# Mutations in a minibinder against tetrahydrodipicolinate N-acetyltransferase

The starting design was a 74-residue, three-helix minibinder modelled against tetrahydrodipicolinate N-acetyltransferase from Micrococcales, or possibly one domain of it.

Target sequence: MARRRGRVEFENDLGEVVQYLPHTNGGGLVSPKARVAEETMLESGAYVEAGAQIGPGSKIGRGSWIDSSAVVGRNVRIGSNVHIGAGSRVEDGARIEANVKLGENSTVHARARVLEDVRLPGGSTIAPASIIRNTPREARTAGTAA

Starting binder sequence: MKELMKLIKMLKKEIENFSLEELEIVKKIAEKLKKEVLEEYGEQQSQDFHQLNYMFFKFIDKIDKLEEKKEKEQ

Predicted structure:
Amino acid sequence: MARRRGRVEFENDLGEVVQYLPHTNGGGLVSPKARVAEETMLESGAYVEAGAQIGPGSKIGRGSWIDSSAVVGRNVRIGSNVHIGAGSRVEDGARIEANVKLGENSTVHARARVLEDVRLPGGSTIAPASIIRNTPREARTAGTAA
Amino acid sequence: MKELMKLIKMLKKEIENFSLEELEIVKKIAEKLKKEVLEEYGEQQSQDFHQLNYMFFKFIDKIDKLEEKKEKEQ
């Protein structure tokens, strides 16, 4: 099965070759240093970077990027074209709709829902079972104030 | 697709000098183009598609960081 699907390689911004393995459920690409539960759906064009983990029962939509060391829990639904920033956590049962960007080192707590097109700055914390409908403005500075 | 890759490579250096307004315009265009590329080519799983999709994510991420930096300078 995966035997005929060798590693997929492409060049990063530094000119270095990065390698991925096709995930058997959905065909998305997984770093050899990532861990993705076998039964989790990882749709085509999705990427899971080194150190990232994705628990069972989850679904990662087409073209989404699960960045380095991000942790996605069980039964999480991530739509298409989503970027889960490095080191971020998306806890069990959370739903992140299409085109969302979750900044680095953020936490989306259990069963929270982030609606389509929302962009969350780094260091964001989204309360359990809450619904985030709109991108925060600069006045909402949690996580982006240096 | 290779033409978009060339455009992204060229713009990476140029956007460092863009204003916040210009960065927002370019980001909206890049996000729209990325969605169109995913819709048109996402099922093909070609190496060019994967490379381009990765380049778009990195480009948009760079724009976000540049915006953050410029906002701190104000």

Helix 3 supplied most of the interface, laying His50, Tyr54 and Phe57 across an aromatic surface formed by target Phe10, Tyr47 and Trp65. Farther along, binder Asp61 and Asp64 paired with target Lys101. From helix 2, Lys34 hydrogen-bonded to target Asn81, while Lys12 of helix 1 formed a salt bridge with target Asp13.

All structures and effects described here were computed from predicted interfaces, not measured. Each mutant was built from the working design, the best binder up to that point, and compared with it.

## Aspartate in place of Gly42, tyrosine in place of Gln45, glutamine in place of Asp61

Predicted affinity was essentially unchanged, and the starting design was kept. Gln61 traded the salt bridge with target Lys101 for hydrogen bonds to target Asp67 and His83, while binder Glu31 took up the lysine, perhaps compensating. In the binder's loop, Tyr45 lost the contact with target Ser44.

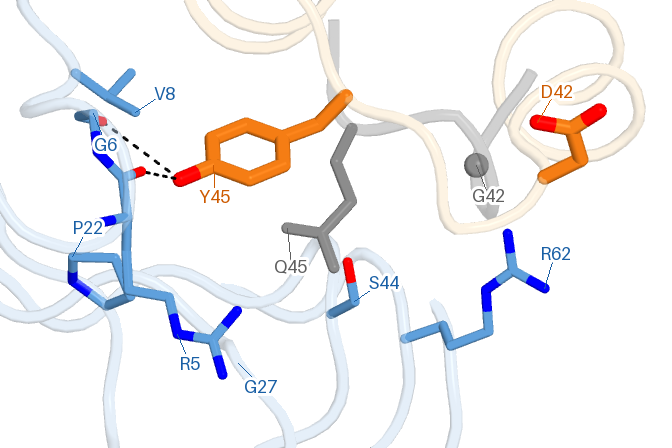
Tyrosine in place of Gln45 and aspartate in place of Gly42 near target Ser44 and Arg62, with old side chains gray, new ones orange and target residues blue. These views use one predicted model apiece and draw its polar contacts as dashes; the text goes by what most predictions agree on, which may be fewer bonds.

## Arginine in place of Lys27, threonine in place of Gln47, asparagine in place of Gln51

By the model, this mutant was about as likely to bind, and it was not adopted. The shorter side chains on helix 3 lost hydrogen bonds to the backbone of target Glu9 and Glu11, suggesting that these were dispensable. Binder Arg27 rested against target Arg119 despite their like charges.

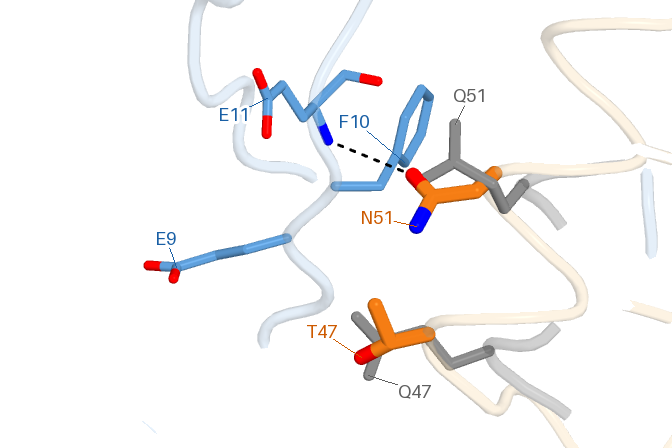
Asparagine in place of Gln51 and threonine in place of Gln47, beside target Glu9, Phe10 and Glu11.

## Phenylalanine in place of Lys9, isoleucine in place of Asn53, arginine in place of Lys58

Predicted affinity increased, and this became the working design. Whereas Lys58 had lain against target Trp65, Arg58 formed a salt bridge with target Asp13. Ile53 kept the contact with target Tyr47, offering the ring a nonpolar surface. Either could have helped; Phe9 made no lasting target contact.

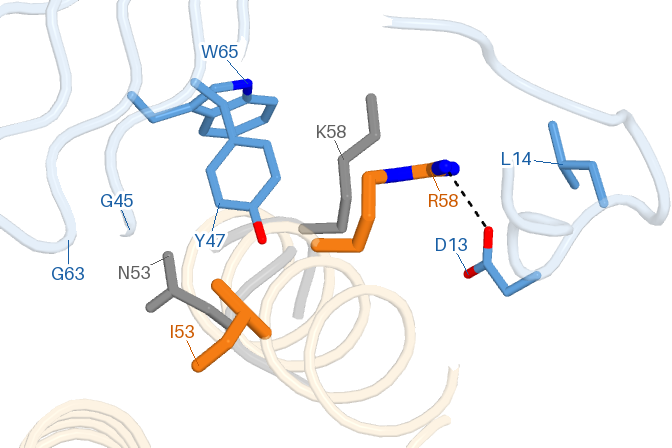
Arginine in place of Lys58 and isoleucine in place of Asn53, with target Asp13, Tyr47 and Trp65.

## Arginine in place of Gln45, serine in place of Arg58

These mutations were predicted to destabilize the complex. Ser58 lost the salt bridge with target Asp13, Arg45 gave up a hydrogen bond to target Ser44, and the binder shifted. Both losses may have contributed.

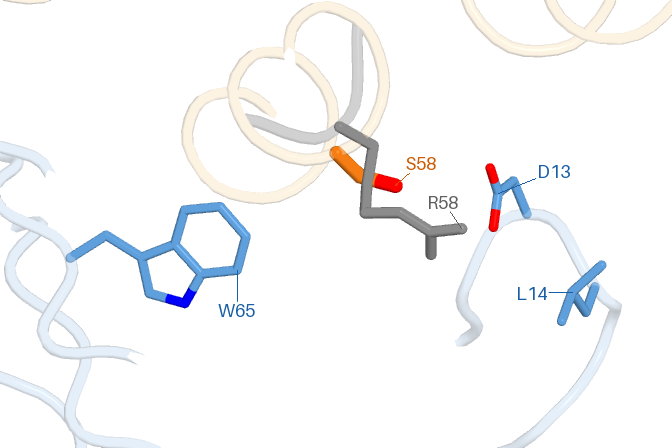
Serine in place of Arg58, near target Asp13, Leu14 and Trp65.

## Glutamine in place of Glu39, histidine in place of Lys65

Predicted affinity probably decreased. Lys65 on helix 3 had paired with target Glu104, but histidine, shorter and mostly uncharged, found no partner. Gln39 lost the glutamate's marginal contact with target Arg62.

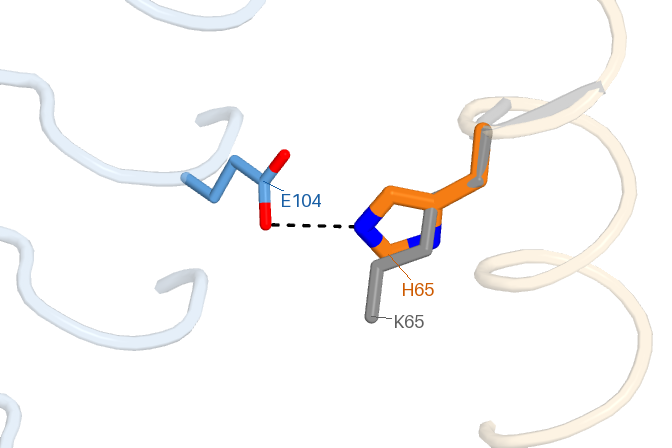
Histidine in place of Lys65 near target Glu104, with the old binder overlaid on the new pose.

## Arginine in place of Phe57, valine in place of Arg58

The model judged this mutant less likely to bind. Phe57 had covered target Tyr47, Gly63 and Trp65, and Arg58 had paired with target Asp13. The mutant could not be placed reliably, so its contacts were unknown.

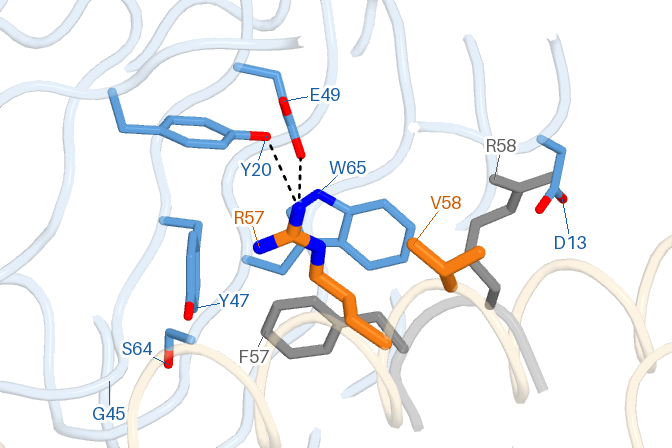
Arginine in place of Phe57 and valine in place of Arg58, with target Asp13, Tyr47 and Trp65.

## Lysine in place of Glu31, glutamate in place of Lys35

This charge swap on helix 2 was predicted to stabilize the complex and was carried forward. Lys35 had only grazed target Asn99, whereas Glu35 formed a salt bridge with target Arg62 and a hydrogen bond to target Asn81. These gains apparently outweighed the change at binder position 31, where a salt bridge with target Arg119 gave way to neighbouring positive charges.

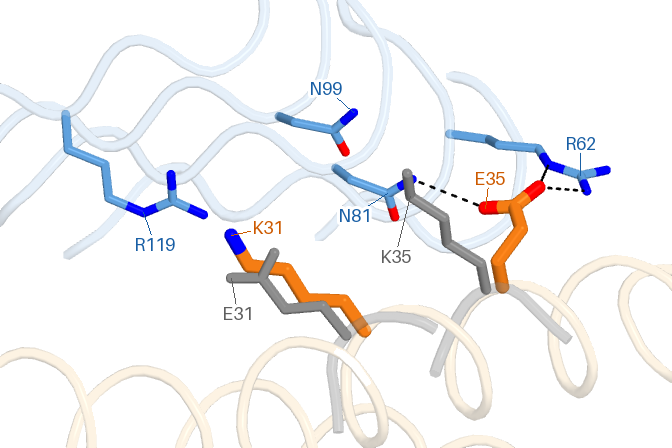
Lysine in place of Glu31 and glutamate in place of Lys35, with target Arg62, Asn81 and Arg119.

## Tryptophan in place of Glu39, tyrosine in place of Gln45

Predicted affinity fell. Neither ring found much to cover: Trp39 had no consistent contact, and Tyr45 merely brushed target Val8. Binder Tyr54 also lost the hydrogen bond it had been making to target Glu49, a possible indirect cost.

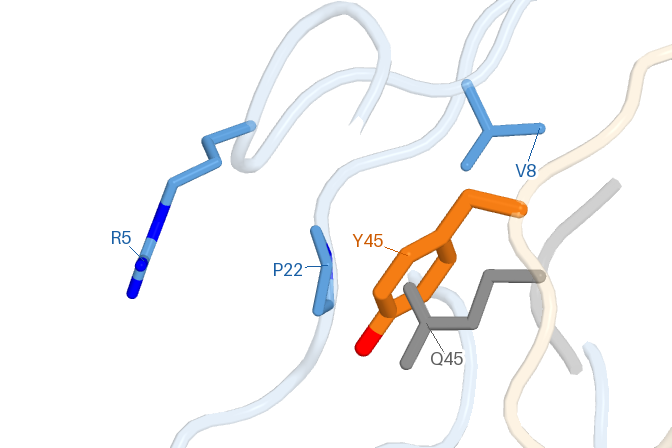
Tyrosine in place of Gln45, near target Arg5, Val8 and Pro22.

## Alanine in place of Leu20, glutamate in place of Lys70

Binding became less likely, by the model. Neither position engaged the target before or after, so their own contacts did not explain the result. Elsewhere, binder His50, Gln51 and Tyr54 lost hydrogen bonds across the interface.

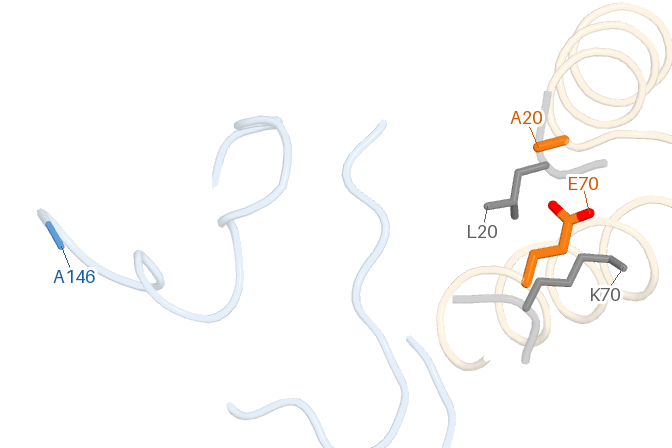
Alanine in place of Leu20 and glutamate in place of Lys70, with target Ala146.

## Glutamine in place of Glu39, threonine in place of Ile53

The pair lowered predicted affinity. Thr53 hydrogen-bonded to target Tyr47 where isoleucine had made nonpolar contact, and binder His50 lost its own bond to that tyrosine. Gln39 stayed near target Arg62 but lacked a complementary charge. Either mutation could have been responsible.

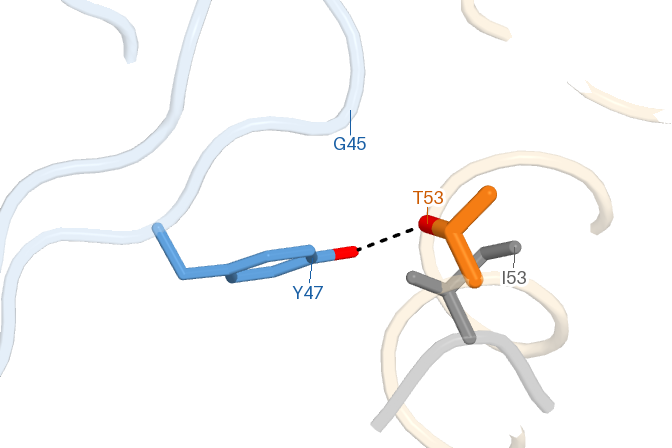
Threonine in place of Ile53, beside target Gly45 and Tyr47.

## Tyrosine in place of Lys34, glutamate in place of Gln74

Predicted affinity decreased sharply, and no dependable binding arrangement emerged. Lys34 had donated hydrogen bonds to target Asn81 and the backbone of target Gly63, a role a rigid ring might fill poorly. The binder's terminal Gln74 had no regular contact, making its replacement the less likely cause.

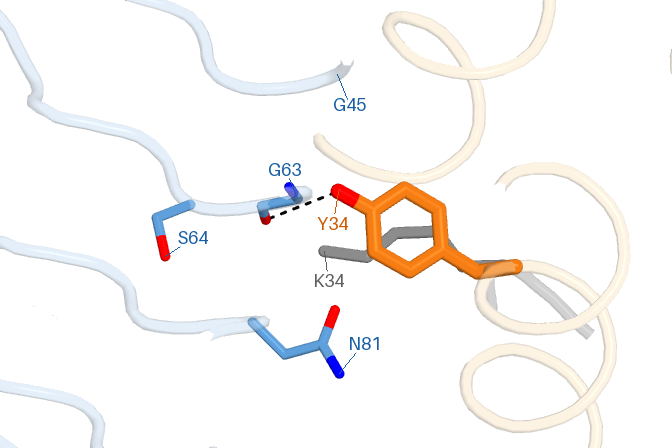
Tyrosine in place of Lys34, near target Gly63 and Asn81.

## Phenylalanine in place of Lys34, methionine in place of Gln45, tyrosine in place of Phe57

This mutant was far less likely to bind, by the model, and its placement was uncertain. Phenylalanine could not reproduce the hydrogen bonds of Lys34, while Tyr57 added a hydroxyl to a ring that had lain against target Tyr47, Gly63, Ser64 and Trp65. Gln45 had been free of steady contacts. Suspicion again fell on losing Lys34, though that was never tested alone.

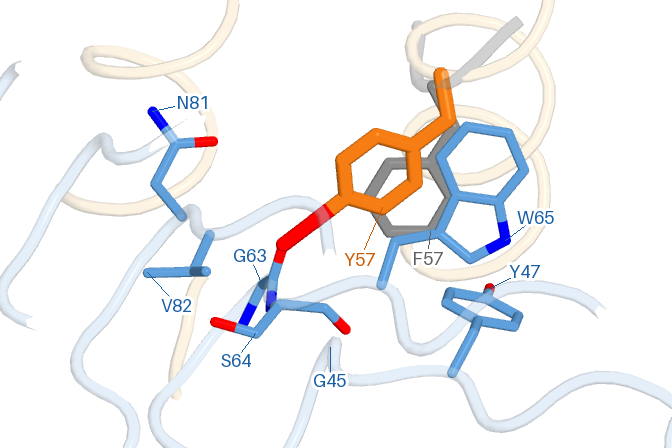
Tyrosine in place of Phe57, among target Tyr47, Gly63, Ser64 and Trp65.

## Asparagine in place of Gln51, methionine in place of Asp61

A large destabilization of the complex was predicted. Met61 still touched target His83 but lost the contact with target Trp65 and the salt bridge with target Lys101. Asn51 again gave up the bond to the backbone of target Glu11. Because an earlier mutant had tolerated Asn51, methionine seemed the likelier cause; unlike glutamine at that position, it supplied no replacement hydrogen bonds.

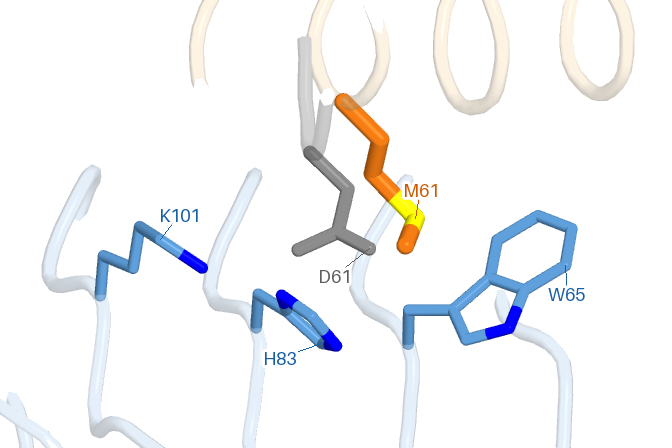
Methionine in place of Asp61, with target Trp65, His83 and Lys101.

## Glycine in place of Leu38, leucine in place of His50

Predicted affinity dropped steeply, and the model could not settle on a binding position. His50 had combined contact with target Val8, Phe10 and Leu29 with a hydrogen bond to target Tyr47, which a leucine side chain cannot make. Gly38 removed a side chain that had touched target Gly63 and may also have weakened helix 2.

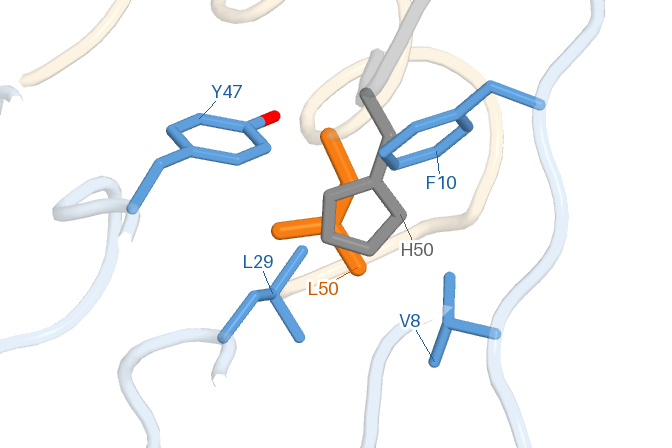
Leucine in place of His50, among target Val8, Phe10, Leu29 and Tyr47.

## Aspartate in place of Glu39, asparagine in place of Phe57

Predicted affinity increased greatly, and both mutations entered the working design. Asp39 formed a salt bridge with target Arg62, which the longer glutamate had scarcely touched. Of the phenylalanine's contacts, Asn57 retained only target Trp65. Binder Tyr54 gained target Tyr20, and binder Gln45 met target Gly27 and Ser44, although His50 and Gln51 lost some contacts. The smaller side chains may have let the helices settle differently, but their contributions were not separated.

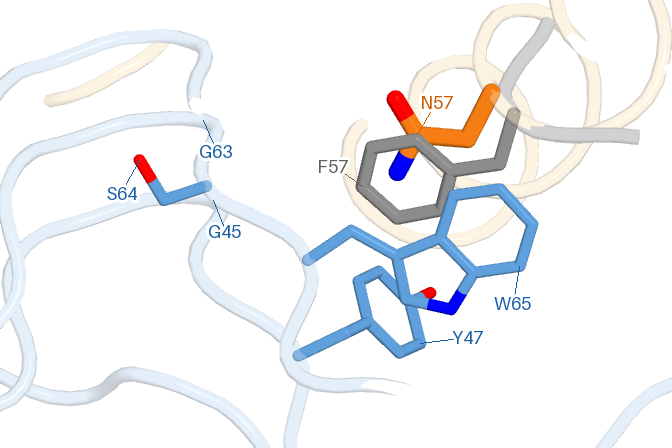
Asparagine in place of Phe57, near target Tyr47, Gly63 and Trp65.

## Tyrosine in place of Leu38, aspartate in place of Gln45, asparagine in place of Arg58

These mutations were predicted to destabilize the complex severely. Tyr38 kept the leucine's contacts and added hydrogen bonds to the backbone of target Gly45 and Gly63, while Asp45 left target Gly27 and Ser44 to pair with target Arg3. However, Asn58 lost the arginine's salt bridge, by then with target Glu49, and most of its contact with target Trp65. The losses apparently outweighed the new bonds.

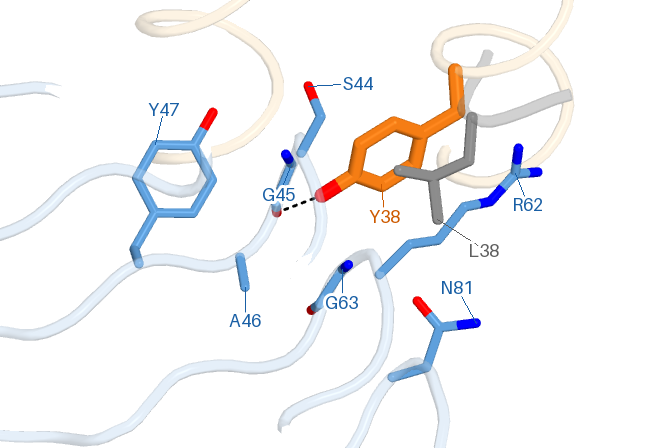
Tyrosine in place of Leu38, beside target Gly45, Arg62 and Gly63.

## The mutations carried forward

The best design combined Phe9, Lys31, Glu35, Asp39, Ile53, Asn57 and Arg58. Its interface was confidently modelled, and its predicted affinity was far above that of the starting design.

Final binder sequence: MKELMKLIFMLKKEIENFSLEELEIVKKIAKKLKEEVLDEYGEQQSQDFHQLIYMFNRFIDKIDKLEEKKEKEQ

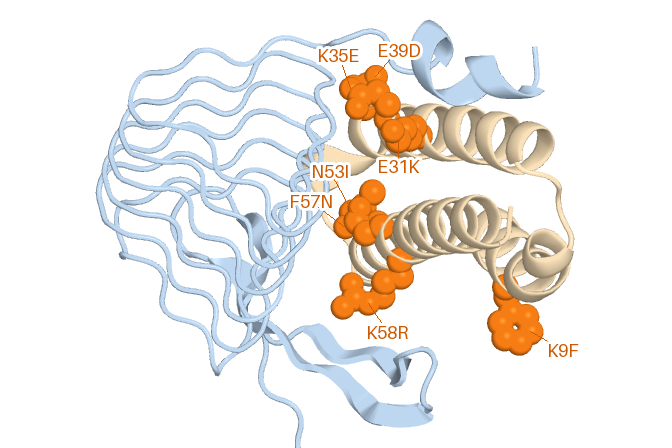
The final complex, with the target pale blue, the binder pale orange and side chains that differ from the start as orange spheres.

On helix 2, the predictions favored acidic Glu35 and Asp39 facing target Arg62, with Lys34 donating hydrogen bonds to target Gly63 and Asn81 and Leu38 packed alongside. On helix 3, they favored His50, nonpolar Ile53 and aromatic Tyr54 over the surface around target Phe10, Leu29 and Tyr47. Beside target Trp65, the preferred combination was a small polar residue at position 57 and a long positive one at 58, able to reach a target carboxylate. Binder Asp61 and Asp64 complemented the basic patch of target Lys101 and Arg119.

The predictions disfavored mutants with rings at binder position 34, short uncharged residues at 58, uncharged residues at 39 or methionine at 61, as well as glycine at 38 combined with leucine at 50. Since every mutant carried several mutations, these preferences remained inferences from combinations.